# Side-chain replacements in a nanobody against a cupin domain

The surface this nanobody covers belongs to a cupin domain-containing protein from Actinomycetes. It is built from strands and adjoining loops, with a patch of isoleucines flanked by histidines and charged residues. Every structure and binding effect described here comes from computation rather than measurement.

Target sequence: MPRILARTDQRTAPAGEGESGAVWKLQEEQRDLDSNIIALLPEGTIDAHTGPDLDVLIHVLAGSGQLATELDTLELMPGALVWLPRRSRRQFTAGPEGLRYLTVHQRRQALVLDAPPSRTAP

Starting nanobody: QVQLQESGGGLVQPGGSLRLSCAASGRLFSGYGMSWFRQAPGKEREFVATAVWSSDLTFYADSVQGRFTVSRDNAKNTVYLQMNSLKPEDTAVYYCAISRSWEDFEGPDYWGQGTQVTVSS

This is the structural model for those sequences.
């Protein structure tokens, strides 16, 4: 059913106290997309790494930070719409107020369900 | 290649606590997601929690938020799941899994064997 999922123009609850993480997740059982609102604590980081084999769209909601890529370091501030191609390098550093951003990407299909049950012995 | 071994499952009363461990053999890289999934009888496997390797970033399913804590010990190549305030609906086989990209946490590349957690009176 179509519905409003959240309001992003108000302060959301912080990540679990003392931890960076998702403060909102898309929960629809049948969906083609995954989406999160990520909150990084002040000066919190996501270390440099290669991203997944799927494209990610990011929209900065609040706070400030930096995104280091292969080519440049981008300043993140509310309203920034950021394209992260599949397998691109990225490193996030939150500013003094922390950083909140929405992510959207394709949902990986149920290939994943073919592995563990055959290896589990009663 | 990464191999995963869970331990720490068992029988516990409602309201009790359990700590699961998952030891990884093999090389882990920054940006890997070390995750816990669970599967109750007759249900699909579901995401529980993720710790991003070499980062402070953690994620939790809504059903466990505030009760479960994921953590890691880099020196031991081990991730932990501390489960507090356990409920009968937490009964499941718990699997450790690694995704090479934490952003795609529903696409783990490596799985452990599973450890049974049973919460009953």
């Amino acid at each position: 059913m179509p519905r409003i999922l959240a309001r992003t123009d108000q302060r959301t609850a912080p990540a679990g106290e003392g931890e960076s993480g998702a403060v909102w997740k898309l929960q629809e059982e049948q969906r083609d997309l995954d989406s999160n609102i990520i909150a990084l604590l002040p000066e919190g980081t996501i270390d440099a790494h290669t991203g997944p084999d799927l494209d990610v769209l990011i929209h900065v909601l609040a706070g400030s930070g930096q995104l280091a890529t292969e080519l440049d370091t981008l300043e993140l501030m509310p309203g920034a719409l950021v394209w992260l191609p599949r397998r691109s390098r990225r490193q996030f550093t939150a500013g003094p107020e922390g950083l909140r951003y929405l992510t959207v990407h394709q949902r990986r299909q149920a290939l994943v369900l073919d592995a563990p049950p055959s290896r589990t012995a009663p | 290649q990464v191999q995963l071994q869970e331990s720490g499952g068992g029988l516990v009363q409602p309201g009790g606590s359990l700590r699961l461990s998952c030891a990884a053999s093999g090389r882990l890289f920054s940006g890997y997601g070390m995750s816990w999934f669970r599967q109750a009888p007759g249900k699909e496997r579901e995401f529980v929690a993720t710790a991003v390797w070499s980062s402070d970033l953690t994620f939790y399913a809504d059903s466990v938020q505030g009760r479960f804590t994921v953590s890691r010990d880099n020196a031991k190549n081990t991730v932990y799941l501390q489960m507090n305030s356990l409920k009968p609906e937490d009964t499941a086989v718990y699997y450790c899994a690694i995704s090479r990209s934490w952003e795609d946490f529903e696409g783990p590349d490596y799985w452990g064997q599973g450890t049974q957690v049973t919460v009953s009176s």

Numbering is sequential along each chain. Initially, the binder's CDR2 loop lays L57 and F59 against the target's S20, A22, I38 and I46. Its CDR3 loop sets W102 against the target's I46 and H49, while binder residues E103, D104 and E106 pair with target arginines R90, R108 and R31, respectively. Each design below modifies the best design so far and is compared with it.

## Design 1: S to T at position 101

The threonine variant is predicted to bind far less strongly. The binder's S101, in CDR3, rests against the target's P52, but with threonine no reliable complex emerges. Threonine keeps the hydroxyl and adds a methyl branch, so the site may have little spare room. Serine stays.

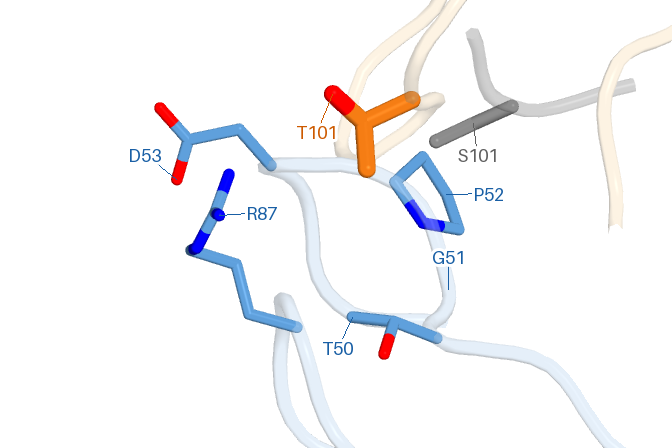
S to T at position 101, overlaid on the earlier pose near target T50, G51 and P52, with the old side chain gray, the new one orange and target residues blue. Each close-up shows one of several predicted models, with close polar atoms joined by dashes; a bond that most other predictions lack is treated as absent in the text.

## Design 2: F to P at position 29, F to Y at position 105

With proline and tyrosine, the binder likely ranks above the starting design. Position 29, in CDR1, makes no lasting target contact either way. In CDR3, F105 only grazes the target's N36, whereas Y105 lies against target K25 and N36 and hydrogen-bonds to the latter. Binder F47 and L57 gain contacts, while binder S30 loses a hydrogen bond.

A hydroxyl suits these polar neighbors, although the two replacements cannot be credited separately. Both are carried forward.

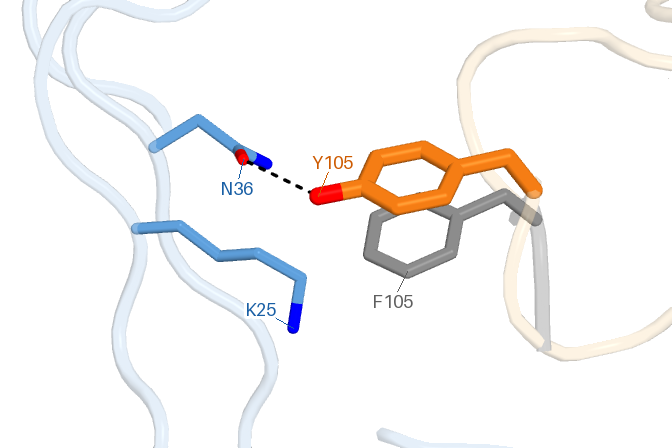
F to Y at position 105, with target K25 and N36.

## Design 3: F to Y at position 59, E to R at position 106

These replacements are predicted to leave the binder's hold much looser, with no dependable docking. The binder's F59 covers the nonpolar target residues A22 and I38, and its E106 forms salt bridges with target K25 and R31. Burying a hydroxyl could be costly, as could facing positive residues with arginine. Neither is kept.

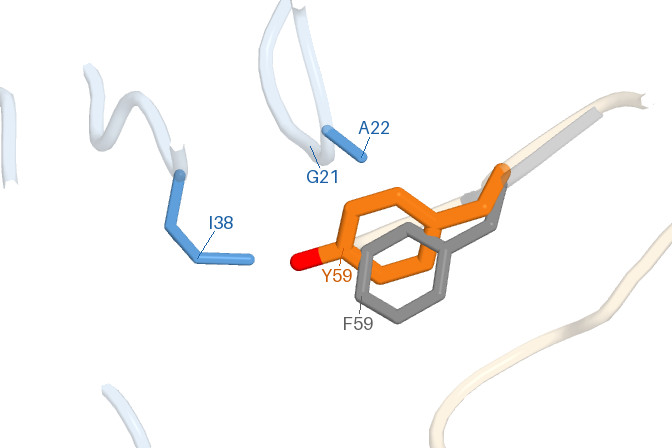
F to Y at position 59, overlaid on the earlier pose near target G21, A22 and I38.

## Design 4: S to F at position 55

For phenylalanine here, the model expects binding to fall sharply. The binder's S55, in CDR2, lightly brushes the target's T45 and I46, and the variant finds no convincing pose. A light contact need not mean free space, and the ring may simply be too large. Serine stays.

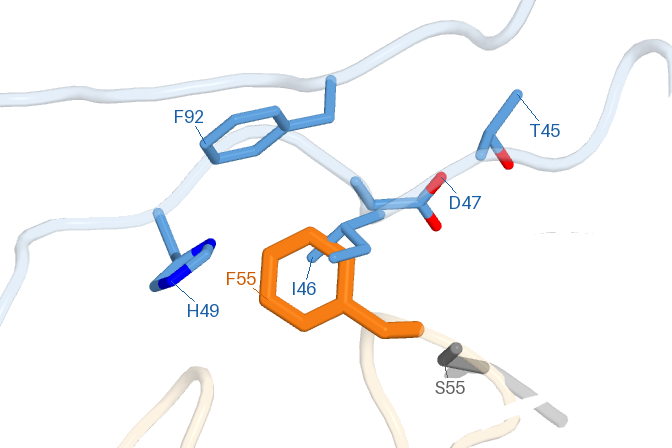
S to F at position 55, overlaid on the earlier pose near target T45, I46, D47 and H49.

## Design 5: S to T at position 101, with P29 and Y105 present

This variant is expected to bind far less strongly than the best design so far. The binder's S101 still sits against target P52, and threonine again leaves the complex uncertain. The apparent crowding persists in this background, so serine is retained.

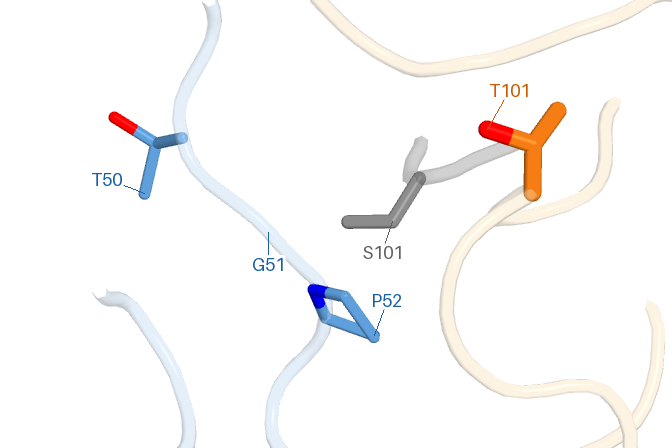
S to T at position 101, overlaid on the earlier pose beside target T50, G51 and P52.

## Design 6: T to G at position 58, W to F at position 102

With glycine and phenylalanine, the binder likely ranks far below the best design so far, and its placement is unresolved. Binder T58 only skims target residues 20 to 22, but W102 lies against target I46 and H49 and hydrogen-bonds to the histidine. Phenylalanine cannot make that bond, and glycine may make CDR2 too flexible. Both are discarded.

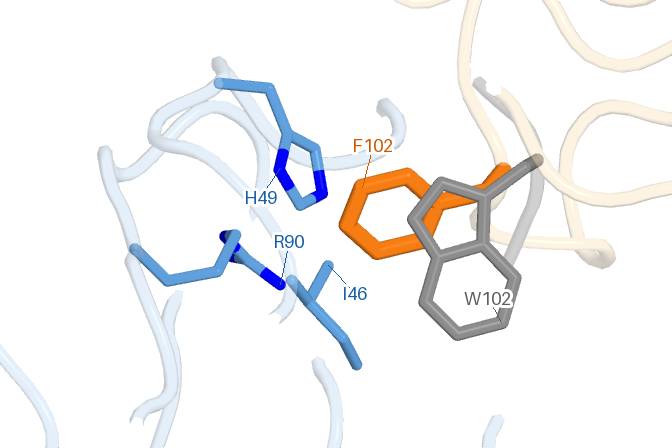
W to F at position 102, overlaid on the earlier pose near target I46, H49 and R90.

## Design 7: D to Y at position 56

The predicted effect of tyrosine is a much looser hold. The binder's D56, in CDR2, has only glancing contact with target S20, yet the variant cannot be placed reliably. That contact explains little; perhaps the small, charged aspartate supports the loop's shape. It stays.

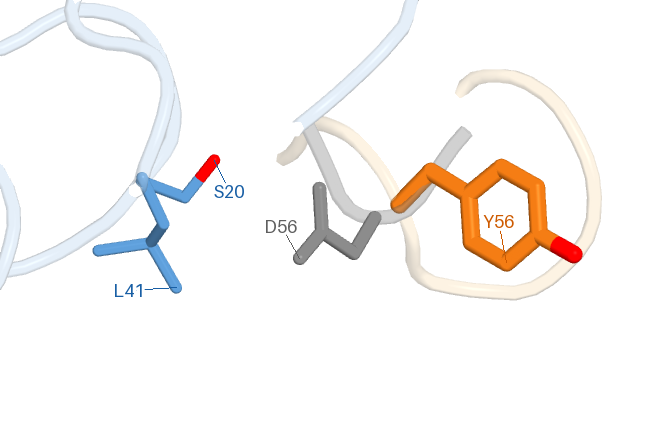
D to Y at position 56, overlaid on the earlier pose near target S20 and L41.

## Design 8: R to E at position 100

For this charge reversal, the model expects binding to rise. Neither residue at this CDR3 position touches the target consistently, so contacts do not explain the gain. An effect on loop shape or longer-range electrostatics is possible. E100 is carried forward.

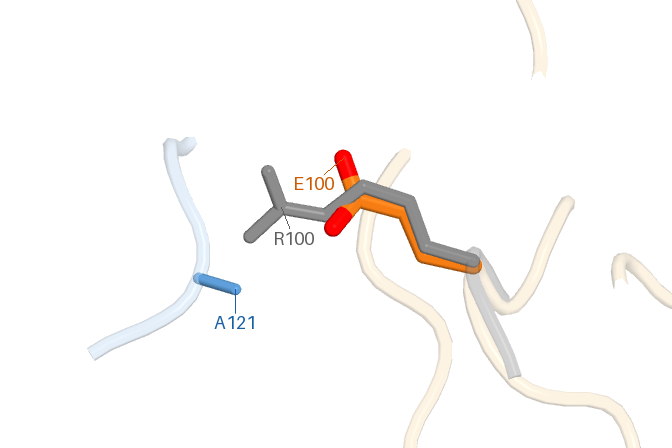
R to E at position 100, with target A121.

## Design 9: D to L at position 56, F to D at position 59

This variant is predicted to bind far less strongly, and no trustworthy complex emerges. Binder D56 lies at the fringe of target S20, while F59 covers target G21, A22 and I38. Aspartate at 59 would put a charge on a nonpolar patch, though leucine at 56 may share the blame. Neither is kept.

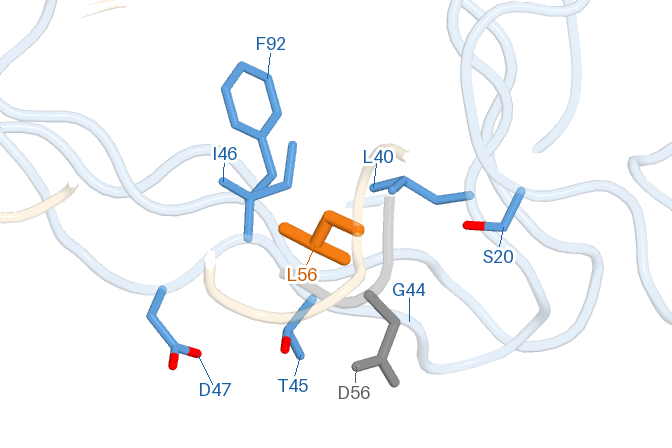
D to L at position 56, overlaid on the earlier pose near target S20, L40, T45 and I46.

## Design 10: W to R at position 53, T to K at position 58

With arginine and lysine in CDR2, the binder likely ranks above the best design so far. Position 53 has no persistent target contact before or after. Where T58 only skimmed the surface, K58 forms a salt bridge with target E19 and a backbone hydrogen bond with target S20. Binder L57 loses contact with target I38, and F59 with target G21.

The charge pair is a plausible source of the gain, but lysine is not tested alone. Both replacements are carried forward.

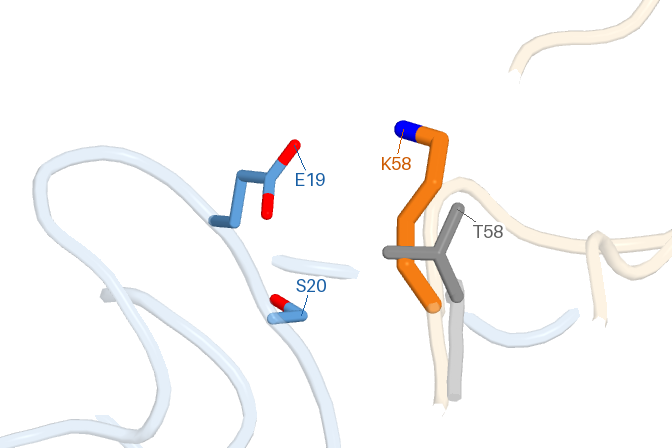
T to K at position 58, with target E19 and S20.

## Design 11: S to A at position 99

With alanine, the predicted hold is neither tighter nor looser. Neither side chain at this CDR3 position engages the target steadily, so the hydroxyl appears dispensable. With nothing gained, serine stays.

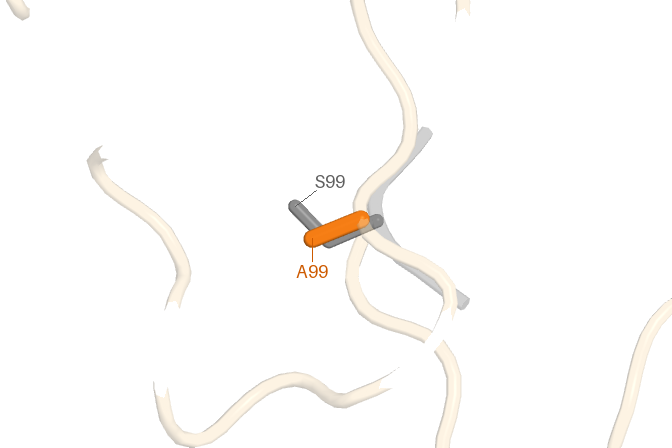
S to A at position 99, with no target residue close enough to draw.

## Design 12: L to H at position 57, S to L at position 101

For this pair, the model expects binding to fall steeply and offers no credible pose. Binder L57 nestles against target S20, L40 and I46, a largely greasy site that may suit histidine poorly. Leucine at 101 adds bulk beside target P52, where even threonine is disfavored. Both are dropped.

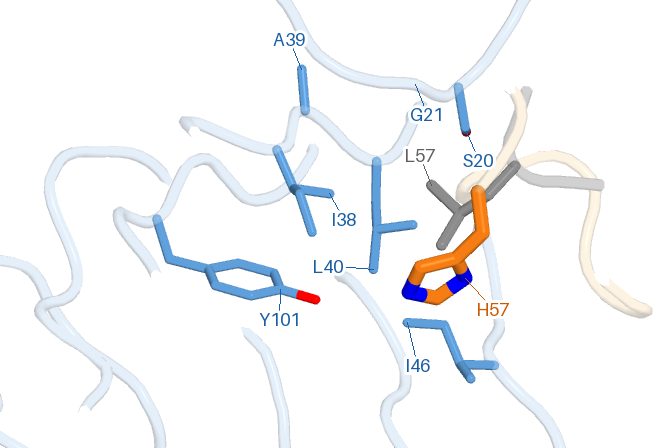
L to H at position 57, overlaid on the earlier pose near target S20, I38, L40 and I46.

## Design 13: K to Q at position 58, D to H at position 104

This variant is predicted to bind less strongly. Binder Q58 keeps the backbone bond to target S20 but loses the salt bridge to E19. Binder H104 still touches target R108, but lacks aspartate's salt bridge to it and its contacts with target L54 and H105.

The lost charge pairs seem to outweigh both new CDR2 contacts and the removal of a negative charge near target D34. Neither replacement is kept.

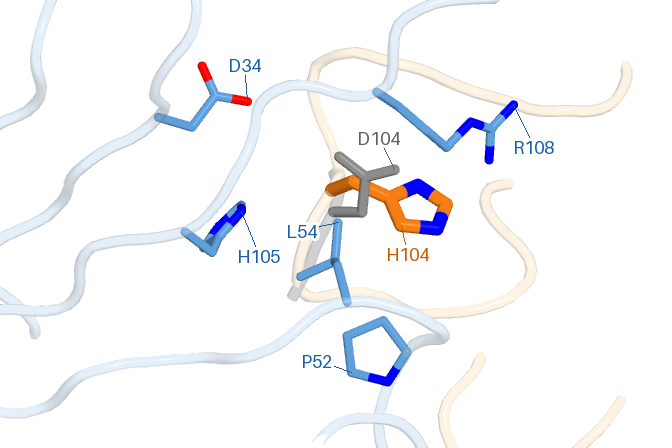
D to H at position 104, with target D34, L54, H105 and R108.

## Design 14: E to Q at position 106, P to N at position 108

With glutamine and asparagine in CDR3, the binder likely ranks alongside the best design so far. Q106 trades salt bridges with target K25 and R31 for a hydrogen bond to R31, and escapes repulsion from target D34. Binder N108 grazes the target's R108, with which proline had no steady contact.

Target K25 meanwhile loses binder F47 but bonds with framework residues Y60 and D62. These shifts may cancel, and neither replacement is adopted.

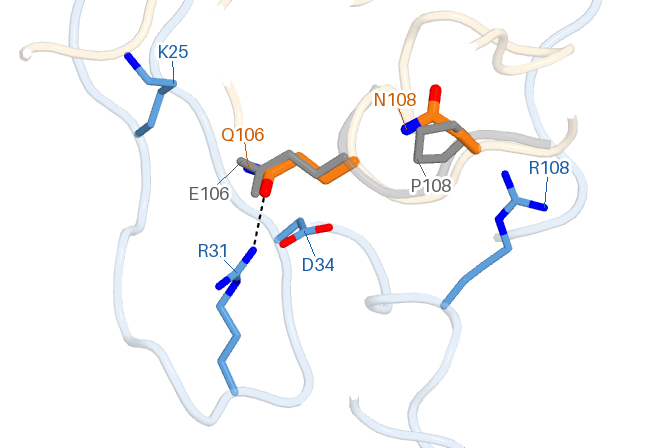
E to Q at position 106 and P to N at position 108, with target K25, R31, D34 and R108.

## Design 15: D to L at position 56

Leucine alone is predicted to loosen the binder's hold. Both side chains merely brush target S20 and T45, and binder L57 even regains target I38, so contacts do not account for the decline. As with tyrosine, losing aspartate may disturb the loop. The drop is milder than in design 9, suggesting that aspartate at 59 added harm there. D56 stays.

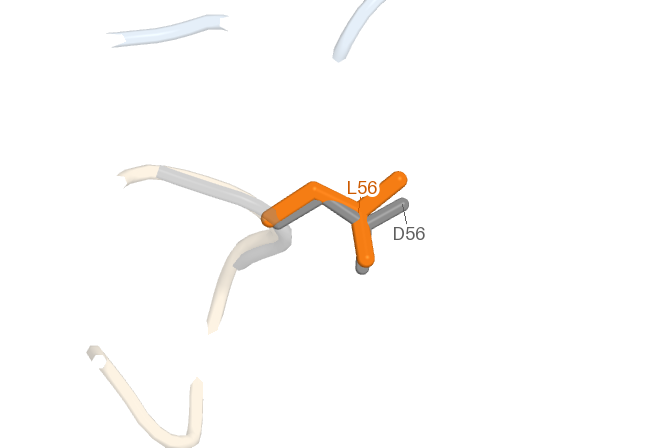
D to L at position 56, with no target residue close enough to draw.

## Design 16: W to Y at position 102, Y to L at position 105

For these CDR3 replacements, the model expects binding to fall a long way. Binder Y102 still meets target I46 and H49, but lacks tryptophan's reach to I38 and its hydrogen bond to H49. Binder L105 loses tyrosine's contacts with target K25 and N36. Each site seems to suit a large ring with a well-placed polar group, though their shares are unknown. Neither replacement is kept.

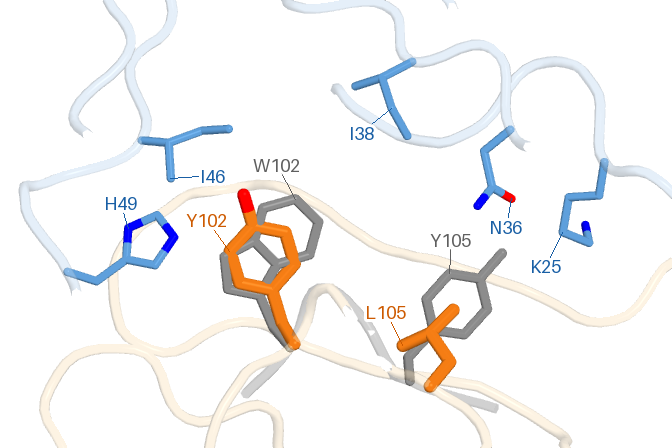
W to Y at position 102 and Y to L at position 105, with target K25, N36, I38, I46 and H49.

## Design 17: S to R at position 101

The arginine variant is expected to bind far less strongly. Binder R101 keeps contact with target P52 and adds a hydrogen bond to the backbone of G51. However, binder W102 loses target I38, and binder E103 loses its backbone bond to target H105. A larger residue here may displace its neighbors, which also fits the threonine and leucine designs. Serine stays.

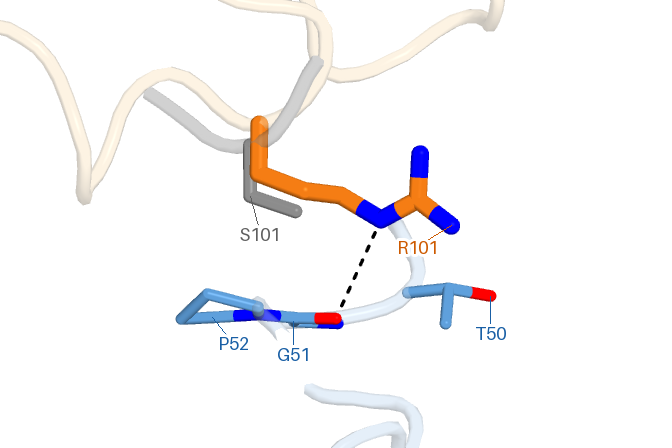
S to R at position 101, with target T50, G51 and P52.

## Design 18: L to H at position 57

With histidine alone, the binder likely ranks far below the best design so far. H57 keeps leucine's contacts with target S20, L40 and I46 and adds G21. Yet binder S55 loses its hydrogen bond to the backbone of target T45, and binder W102 loses target I38. A polar ring apparently fits this hydrophobic site poorly. Leucine stays.

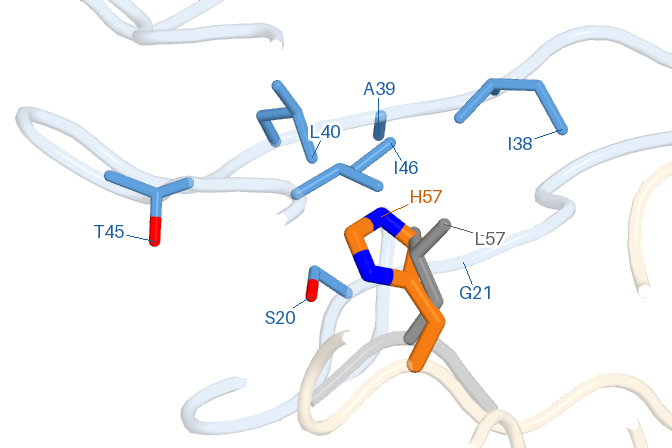
L to H at position 57, with target S20, G21, L40, T45 and I46.

## The resulting nanobody

Design 10 is the best overall. It carries F to P at position 29, W to R at 53, T to K at 58, R to E at 100 and F to Y at 105. Its predicted binding is far better than that of the start, and its interface is modelled with confidence.

Final nanobody: QVQLQESGGGLVQPGGSLRLSCAASGRLPSGYGMSWFRQAPGKEREFVATAVRSSDLKFYADSVQGRFTVSRDNAKNTVYLQMNSLKPEDTAVYYCAISESWEDYEGPDYWGQGTQVTVSS

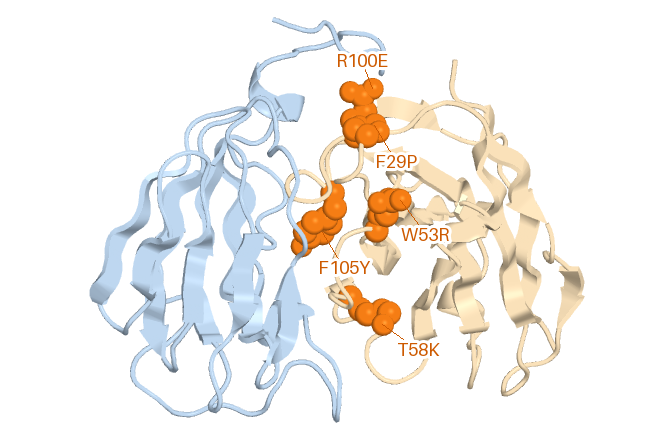
The final complex, with the target pale blue, the binder pale orange and side chains that differ from the start as orange spheres.

## What this target wants from a binder

The predictions favor hydrophobic cover for the target's A22, I38, L40 and I46, supplied by binder L57, F59 and W102. The tryptophan also hydrogen-bonds to target H49, and tyrosine at binder position 105 does the same with target N36.

Around this center, they favor complementary charges: binder K58 opposite target E19, binder E103 opposite target R90, and binder D104 opposite target R108. Binder E106 pairs with target K25 and R31, although a design with glutamine there fares about as well. Glutamate at binder position 100 is preferred to arginine despite having no steady contact. Of these preferences, those at 58, 59, 102, 104, 105 and 106 rest on paired replacements, and E103 is never varied.

The predictions disfavor anything larger than serine at binder position 101, a bulky ring at 55, leucine or tyrosine in place of D56, and polar groups on the hydrophobic patch, most clearly at 57.